The target is a histidine phosphatase family protein from Microbacteriaceae.

Target sequence: MRIGLIRHGETDWNAQMKLQGATDIPLNERGVEQAADAGRLLRGSDWTRMVASPLTRARHTGELIAAELGLDEPELIPNLAERSFGELEGQHVYRPDGSRTSLEHPSVEPVDAVVERAFEALTEIATRYPNDNVLALSHGTVIRFVLDQLLDWQAPHISNVALSVLESDADSPRGFAVRSANGYRHYPR

Starting minibinder sequence: SKEKEEVEKILEELVEAAKRGASEEELEEIIKRLKEAIAKYFAGNPNVRDIVFSYVKFFYQLLKTDPEFAEIIKDFVVRVLNGEDPNFIFLLHQ

A model of the two together, with the target as the first chain:
């Protein structure tokens, strides 16, 4: 079975370069268009089921893609939710000098906690739907962290509505092999 | 602009070096200069700068085993220089 991880469409906080995390910011107009376009590009594919993070931006992206594919509305999986940035949510990602704002803060969800719950979600999907190809709507940090665990090198930036494809494989790390990351599939040639 | 042309020139240098099987040391120096030129061009756009850096770093790892990834780096960066949103290039590229 395959799991297609999709990052939600654009929000105003993406456009404003603000940390979102668990703050439930909705898709903006461009994000709605991105989701619909992604659905149209996936027409004729063999994706058979949809799951999503419960956060509105991911759920709504999944609903728009499911509508384009004629699939049922997404089943919600809480462990697909974005990394919580706690008290840093709503702050700019960049300082005025262009350097990144530090994510060191006791209220920020630890990296290993995000990784563990992300793989719990992936294992749950694969166990529950062993005969499906499942689209999973999630978030940039979660998808990047999953890819970091499965690749020999650091995962790329994960673009809005980009598709990364995992295949269940008992011989691979954590039981999954990466087939594509952020829409690019040269692994290995 | 001067900055855009500098980035494009270094991208051509990367592609040519990769095609002739240049050493990892030479390729790393070209990538360092490319990142410096990208940082200069995107100085007012740190989000775009960091997205482009992430892709260059990612594809450079693949370039070490397959020189065709130099053309992929060039295509991606040129499209961003021409105003395409880096959040959508990869999805549309496939």
């Amino acid at each position: 079975m395959r799991i297609g991880l999709i990052r939600h469409g654009e929000t105003d906080w993406n456009a404003q370069m603000k940390l979102q995390g668990a703050t439930d910011i909705p898709l903006n107009e461009r994000g709605v268009e991105q989701a619909a376009d992604a659905g149209r590009l996936l027409r004729g594919s063999d994706w058979t089921r949809m799951v999503a993070s419960p956060l509105t931006r991911a759920r709504h992206t999944g609903e728009l893609i499911a509508a384009e594919l004629g699939l049922d509305e997404p089943e919600l999986i809480p462990n697909l939710a974005e990394r919580s940035f706690g008290e840093l949510e709503g702050q700019h990602v960049y300082r005025p000098d262009g350097s990144r704002t530090s994510l060191e803060h006791p209220s920020v969800e630890p990296v290993d906690a995000v990784v563990e719950r992300a793989f719990e979600a992936l294992t749950e999907i694969a166990t529950r739907y062993p005969n499906d190809n499942v689209l999973a709507l999630s978030h940039g940090t979660v998808i990047r962290f999953v890819l970091d665990q499965l690749l020999d090198w650091q995962a790329p930036h994960i673009s809005n509505v980009a598709l990364s494809v995992l295949e269940s494989d008992a011989d691979s790390p954590r039981g999954f092999a990466v087939r594509s990351a952020n829409g690019y599939r040269h692994y290995p040639r | 602009s001067k900055e855009k042309e500098e980035v494009e020139k270094i991208l051509e240098e990367l592609v040519e070096a990769a095609k002739r099987g240049a050493s990892e040391e030479e390729l790393e120096e070209i990538i360092k200069r490319l990142k410096e030129a990208i940082a200069k061009y995107f100085a007012g756009n740190p989000n775009v700068r960091d997205i482009v850096f992430s892709y260059v770093k990612f594809f450079y790892q693949l370039l070490k085993t397959d020189p065709e990834f130099a053309e992929i780096i060039k295509d991606f960066v040129v499209r961003v220089l021409n105003g395409e949103d880096p959040n959508f290039i990869f999805l549309l590229h496939q």

All structures and binding outcomes described here are computed predictions, not measurements.

## D50F

The binder's D50, on helix 3, forms a salt bridge with target R100, and it both hydrogen-bonds to and rests against target Y94. For D50F, predicted binding to the target is lower.

The variant cannot be placed on the target with confidence. Phenylalanine could in principle stack with a tyrosine, but it has neither the charge nor the hydrogen-bond acceptors of aspartate, which are probably what this site rewards. The starting design remains the parent.

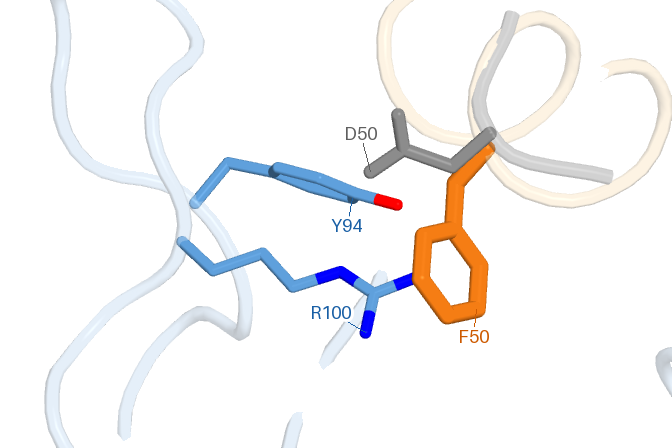
D50F laid onto the parent's pose, with the old side chain in gray, the new one in orange, and target Y94 and R100 in blue. Each close-up shows one of several predicted models, with close polar atoms joined by dashes; the discussion ignores those that don't recur across predictions.

## Q94T

The binder ends in Q94, which lies against target Y184. Consider Q94T, which tends to leave predicted binding about where it is.

The shorter threonine finds no lasting partner, and the binder's N87 and F90 lose their packing against target S159 and Y184, respectively. These particular contacts of the C-terminal loop seem to contribute little. The mutation is not carried forward.

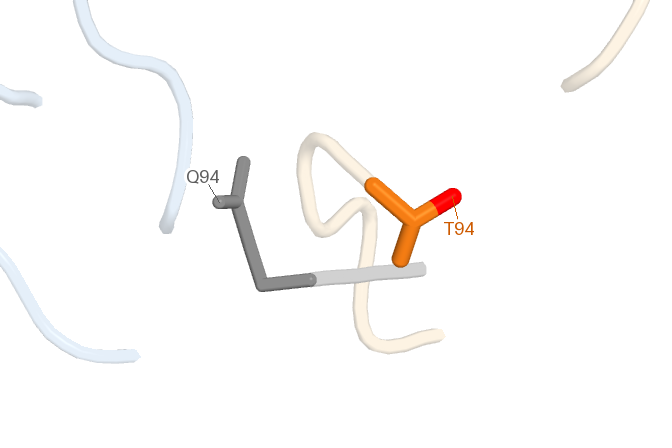
Q94T, with the parent laid onto the variant's pose and no target residue near enough to draw.

## H93G

The binder's neighboring H93 also leans on target Y184. As a result of H93G, some predicted affinity toward the target is lost.

No reliable bound arrangement emerges. Glycine removes the side chain and frees the backbone, so the cost may come from a floppier loop as much as from the missing ring. The parent keeps H93.

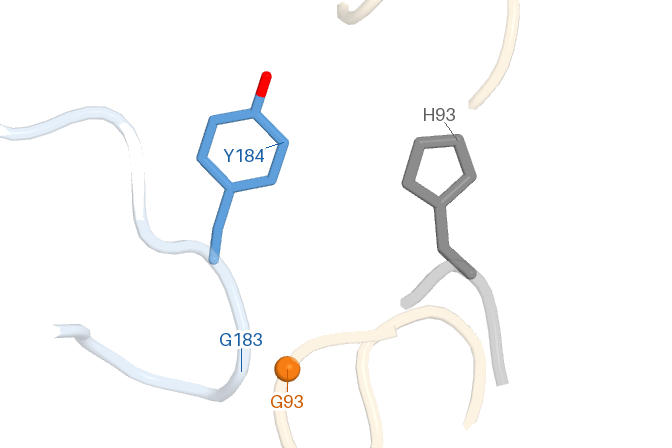
H93G superimposed on the parent's pose, beside target G183 and Y184.

## F59L+F88Y

On the binder's helix 3, F59 packs against target Y184, while F88 in the C-terminal loop meets Q34 on a target helix. Against the parent, F59L+F88Y is predicted to make a better binder.

L59 still reaches Y184, so that contact does not require an aromatic ring. Y88 keeps Q34 and extends to target R30, although the binder's N87 no longer packs against target S159. A tyrosine hydroxyl plausibly suits this polar surface, and leucine may fit more easily beside Y184, but their contributions cannot be separated. This variant becomes the parent.

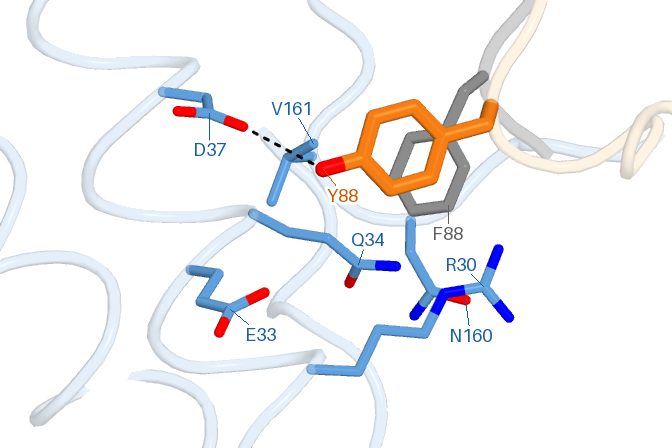
F88Y among target R30, E33, Q34, D37, N160 and V161.

## F90I+Q94I

In the new parent, the binder's F90 only grazes target N182, and its Q94 only brushes target L163. Under F90I+Q94I, the interface is expected to become much weaker.

The variant has no convincing docked position, and such faint original contacts do not explain so large a drop. One possibility is that the β-branched isoleucines restrict the loop's backbone and disturb how it lies along the target. Neither mutation is kept.

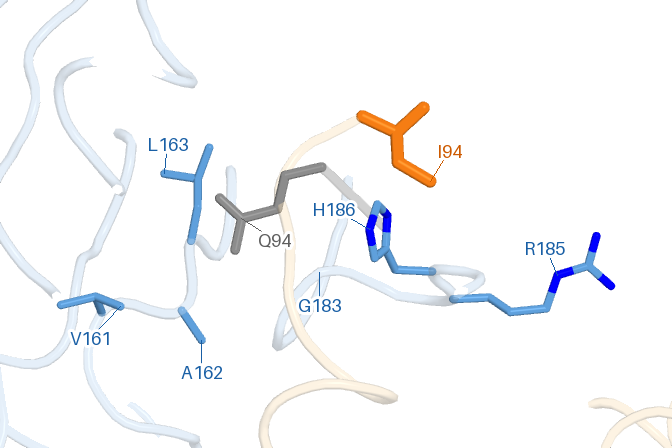
Q94I near target V161, A162, L163, G183, R185 and H186.

## S54A+I72L

The binder's S54, on helix 3, hydrogen-bonds to the backbone of target H157, and its I72, on helix 4, touches target Y184. For S54A+I72L, computed binding is far lower.

A54 sits against H157 but has no hydroxyl to bond with it. L72 retains the Y184 contact, while the binder's Y55 shifts its packing from target P156 to Y184. The lost hydrogen bond is the likeliest cause, since covering a polar backbone group without offering it a partner is costly, though I72L could share the blame. The parent stands.

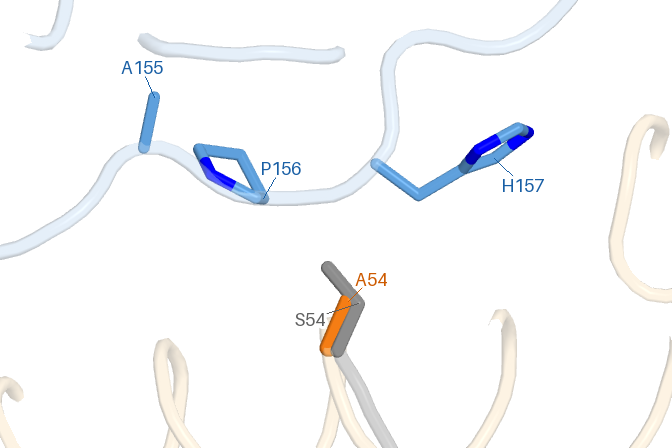
S54A next to target A155, P156 and H157.

## F53I

F53 lies on the binder's helix 3, among interface residues, but has no persistent contact with the target itself. Consider F53I, which tends to improve modelled binding.

I53 makes no sustained contact either. Elsewhere, the binder's F90 gains packing against target S159, and its L62 loses touch with target W153. These changes do not readily explain the gain, which may come indirectly from how helix 3 settles within the binder. F53I joins the parent.

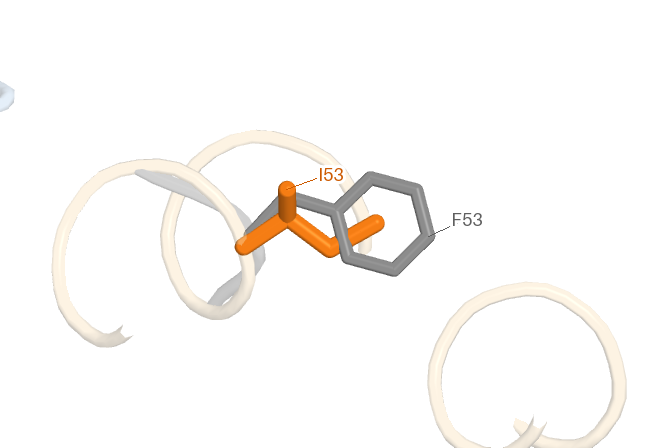
F53I, with no target residue close enough to be shown.

## L59F+Q61M

On helix 3, the binder's L59 contacts target Y184 and its Q61 lies against target W153. As a result of L59F+Q61M, which restores the original phenylalanine at 59, predicted affinity falls.

Both new side chains keep those partners, and the binder's F58 and L62 add packing against Y184 and W153, respectively. However, the binder's D85 now sits near the like-charged target E10. That repulsion, or crowding by the larger ring, may outweigh the extra hydrophobic contact. The result fits a preference for leucine at 59, but Q61M prevents a clean comparison. Both mutations are dropped.

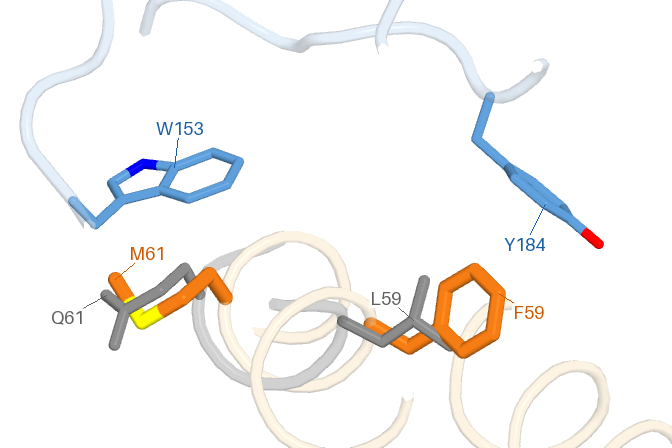
L59F+Q61M with target W153 and Y184.

## S54Q+N87L

The binder's S54 bonds to the backbone of target H157, while its loop residue N87 hydrogen-bonds to the same histidine and rests against target S159. Relative to the parent, S54Q+N87L is predicted to give a far poorer binder.

The complex is too uncertain to read new contacts from. Glutamine is polar but probably too long to reproduce serine's close approach, and the leucine side chain cannot hydrogen-bond at all. Either change could loosen the hold on this target loop, and the parent keeps S54 and N87.

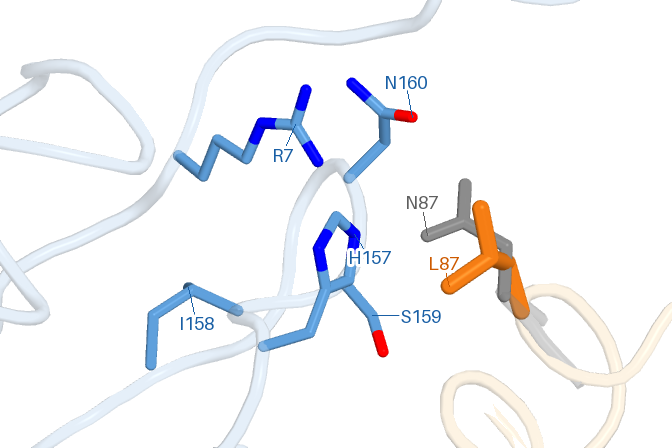
N87L alongside target R7, H157, I158, S159 and N160.

## P46M+P86Q

Early in helix 3, the binder's P46 nestles against target Y94 and G98, and its backbone hydrogen-bonds to that tyrosine. The binder's P86, in the C-terminal loop, just skims target S159. Under P46M+P86Q, the modelled interface becomes much weaker.

No well-defined binding mode is found. Proline restrains the backbone, so these replacements may loosen the binder locally, and a long methionine may not fit where the compact ring does. P46 has more contact to lose, but neither mutation is tested alone. Both prolines stay.

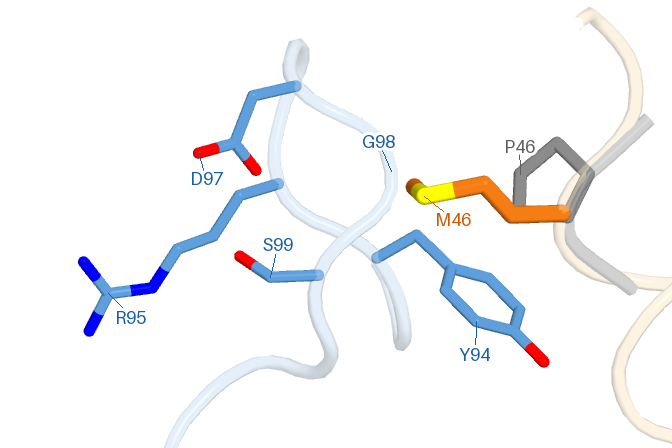
P46M overlaid on the parent's pose, with target Y94, R95, D97, G98 and S99.

## D50Q

In the current parent, the binder's D50 still pairs with target R100 and both bonds to and packs against target Y94. For D50Q, predicted binding is far lower.

Q50 hardly reaches either residue. The binder's F90 also comes away from target S159, and its D85 approaches target E10. With both an aromatic and a neutral polar replacement faring badly, the natural inference is that this site needs the short, negatively charged carboxylate. D50 is retained.

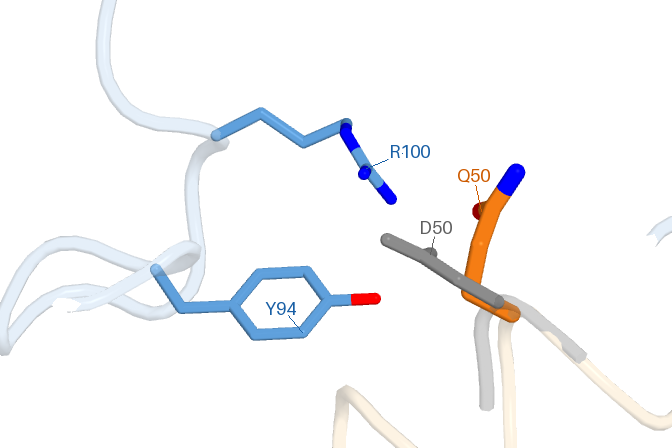
D50Q facing target Y94 and R100.

## Q94F

The binder's terminal Q94 now lies against target A162 and L163 and hydrogen-bonds to the backbone of L163, a strand residue. Consider Q94F, which tends to worsen predicted binding.

The ring keeps that packing and also reaches target A38 and L41, but the hydrogen bond is gone, as is the contact between the binder's F90 and target S159. Because threonine is tolerated here in an earlier parent, the trouble may be bulk displacing the loop as much as the missing bond. The parent keeps Q94.

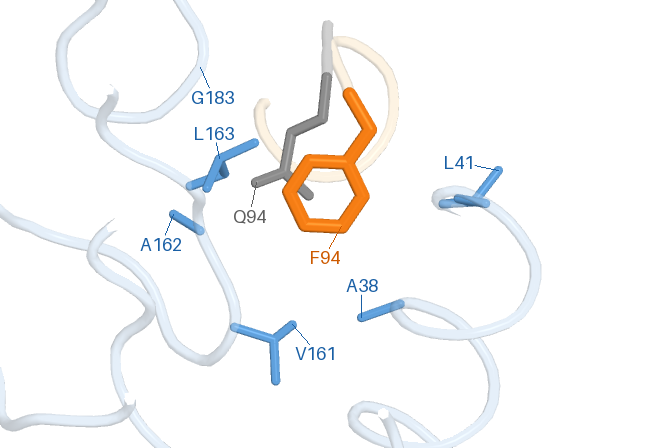
Q94F surrounded by target A38, L41, V161, A162, L163 and G183.

## N47E

The binder's N47, on helix 3, sits against target M17 and Y94. As a result of N47E, predicted affinity is neither appreciably gained nor lost.

E47 holds the same partners, while the binder's F90 and H93 lose their packing against target S159 and Y184, respectively. Position 47 appears to supply surface contact that either polar side chain can provide, with no evident use for the added charge. The parent is unchanged.

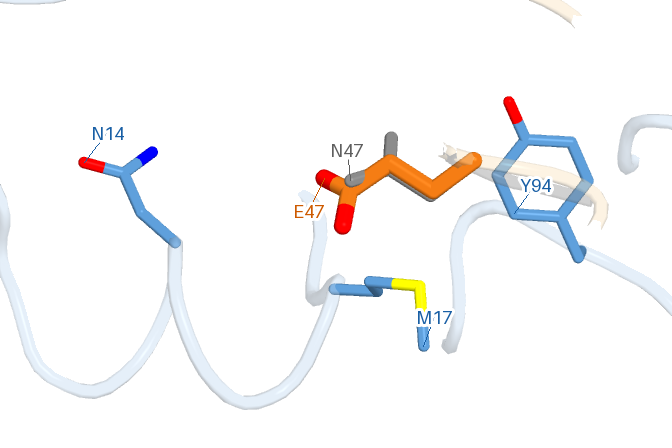
N47E beside target N14, M17 and Y94.

## Y55M+H93N

The binder's Y55, on helix 3, packs against target P156 and N182, and its H93 rests on target Y184. Against the parent, Y55M+H93N is predicted to yield a better binder.

M55 touches target P156, H157 and Y184, whereas N93 only brushes G183 and Y184. In the binder's loop, the P86 backbone gains a hydrogen bond to target S159, and N87 pairs backbone to backbone with target N160. These gains come despite the binder's F90 leaving S159 and its D85 nearing target E10. A slimmer residue at 55 may let the loop seat more closely, though H93N could also be responsible. Both mutations pass into the parent.

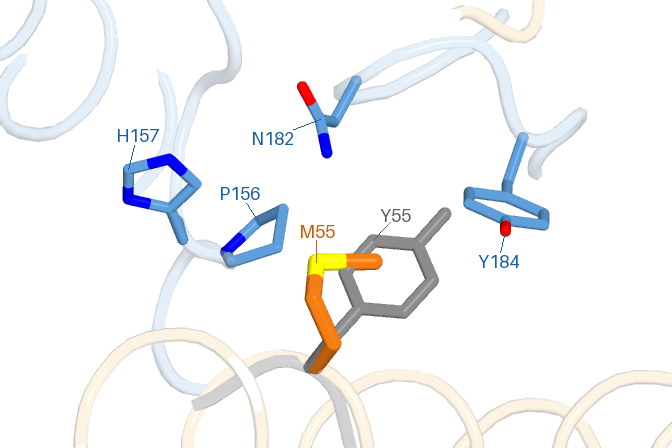
Y55M amid target P156, H157, N182 and Y184.

## M55N

The binder's M55 packs among target P156, H157 and Y184. Under M55N, the interface is expected to become stronger.

N55 exchanges that packing for a hydrogen bond to target N182. As this is the only mutation, the gain belongs to position 55, where a small amide with a matching partner apparently serves better than a flexible hydrophobic chain. M55N is kept.

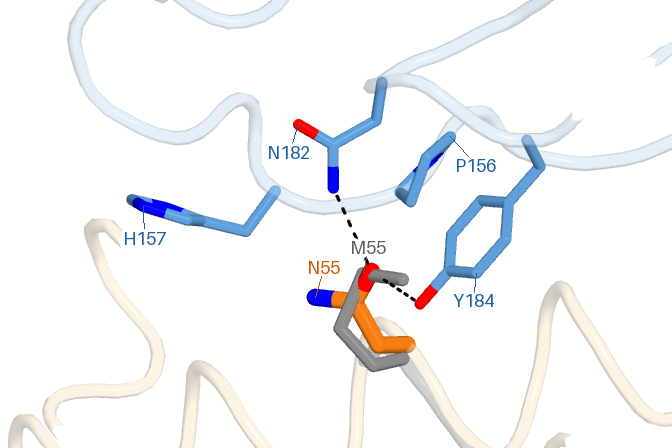
M55N with target P156, H157, N182 and Y184.

## The best design and what the target favors

The best design carries F53I+Y55N+F59L+F88Y+H93N. It is predicted to bind far better than the start, and its interface is modelled with confidence.

Final sequence: SKEKEEVEKILEELVEAAKRGASEEELEEIIKRLKEAIAKYFAGNPNVRDIVISNVKFLYQLLKTDPEFAEIIKDFVVRVLNGEDPNYIFLLNQ

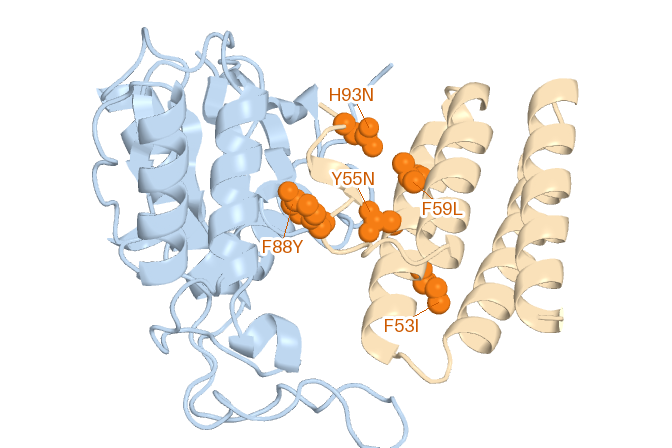
The whole final complex, with the target in pale blue, the binder in pale orange, and side chains that differ from the start as orange spheres.

The predictions favor short, well-matched polar side chains on the binder's helix 3. The clearest cases are aspartate at 50, for target Y94 and R100, and asparagine at 55, for target N182. Paired mutations give less direct support to proline at 46 and to serine at 54, which bonds to the target's H157 backbone.

Beside these, the favored design covers target W153 with the binder's F58 and Q61, and target Y184 with F58, L59, I72 and F90. Isoleucine is preferred to phenylalanine at 53, even without a direct contact. In the binder's loop, the P86 backbone bonds to target S159, the polar N87 to target R7, H157 and N160, and Y88 to target D37. The hydrophobic L91, which is never varied, packs against target D37, A38, L41 and V161.

The predictions argue against removing the charge at binder position 50, putting glycine at 93 or adding a large hydrophobe at 94, and more tentatively against disturbing S54 or N87. On this target, they generally favor keeping a well-placed hydrogen bond or salt bridge over trading it for more hydrophobic contact.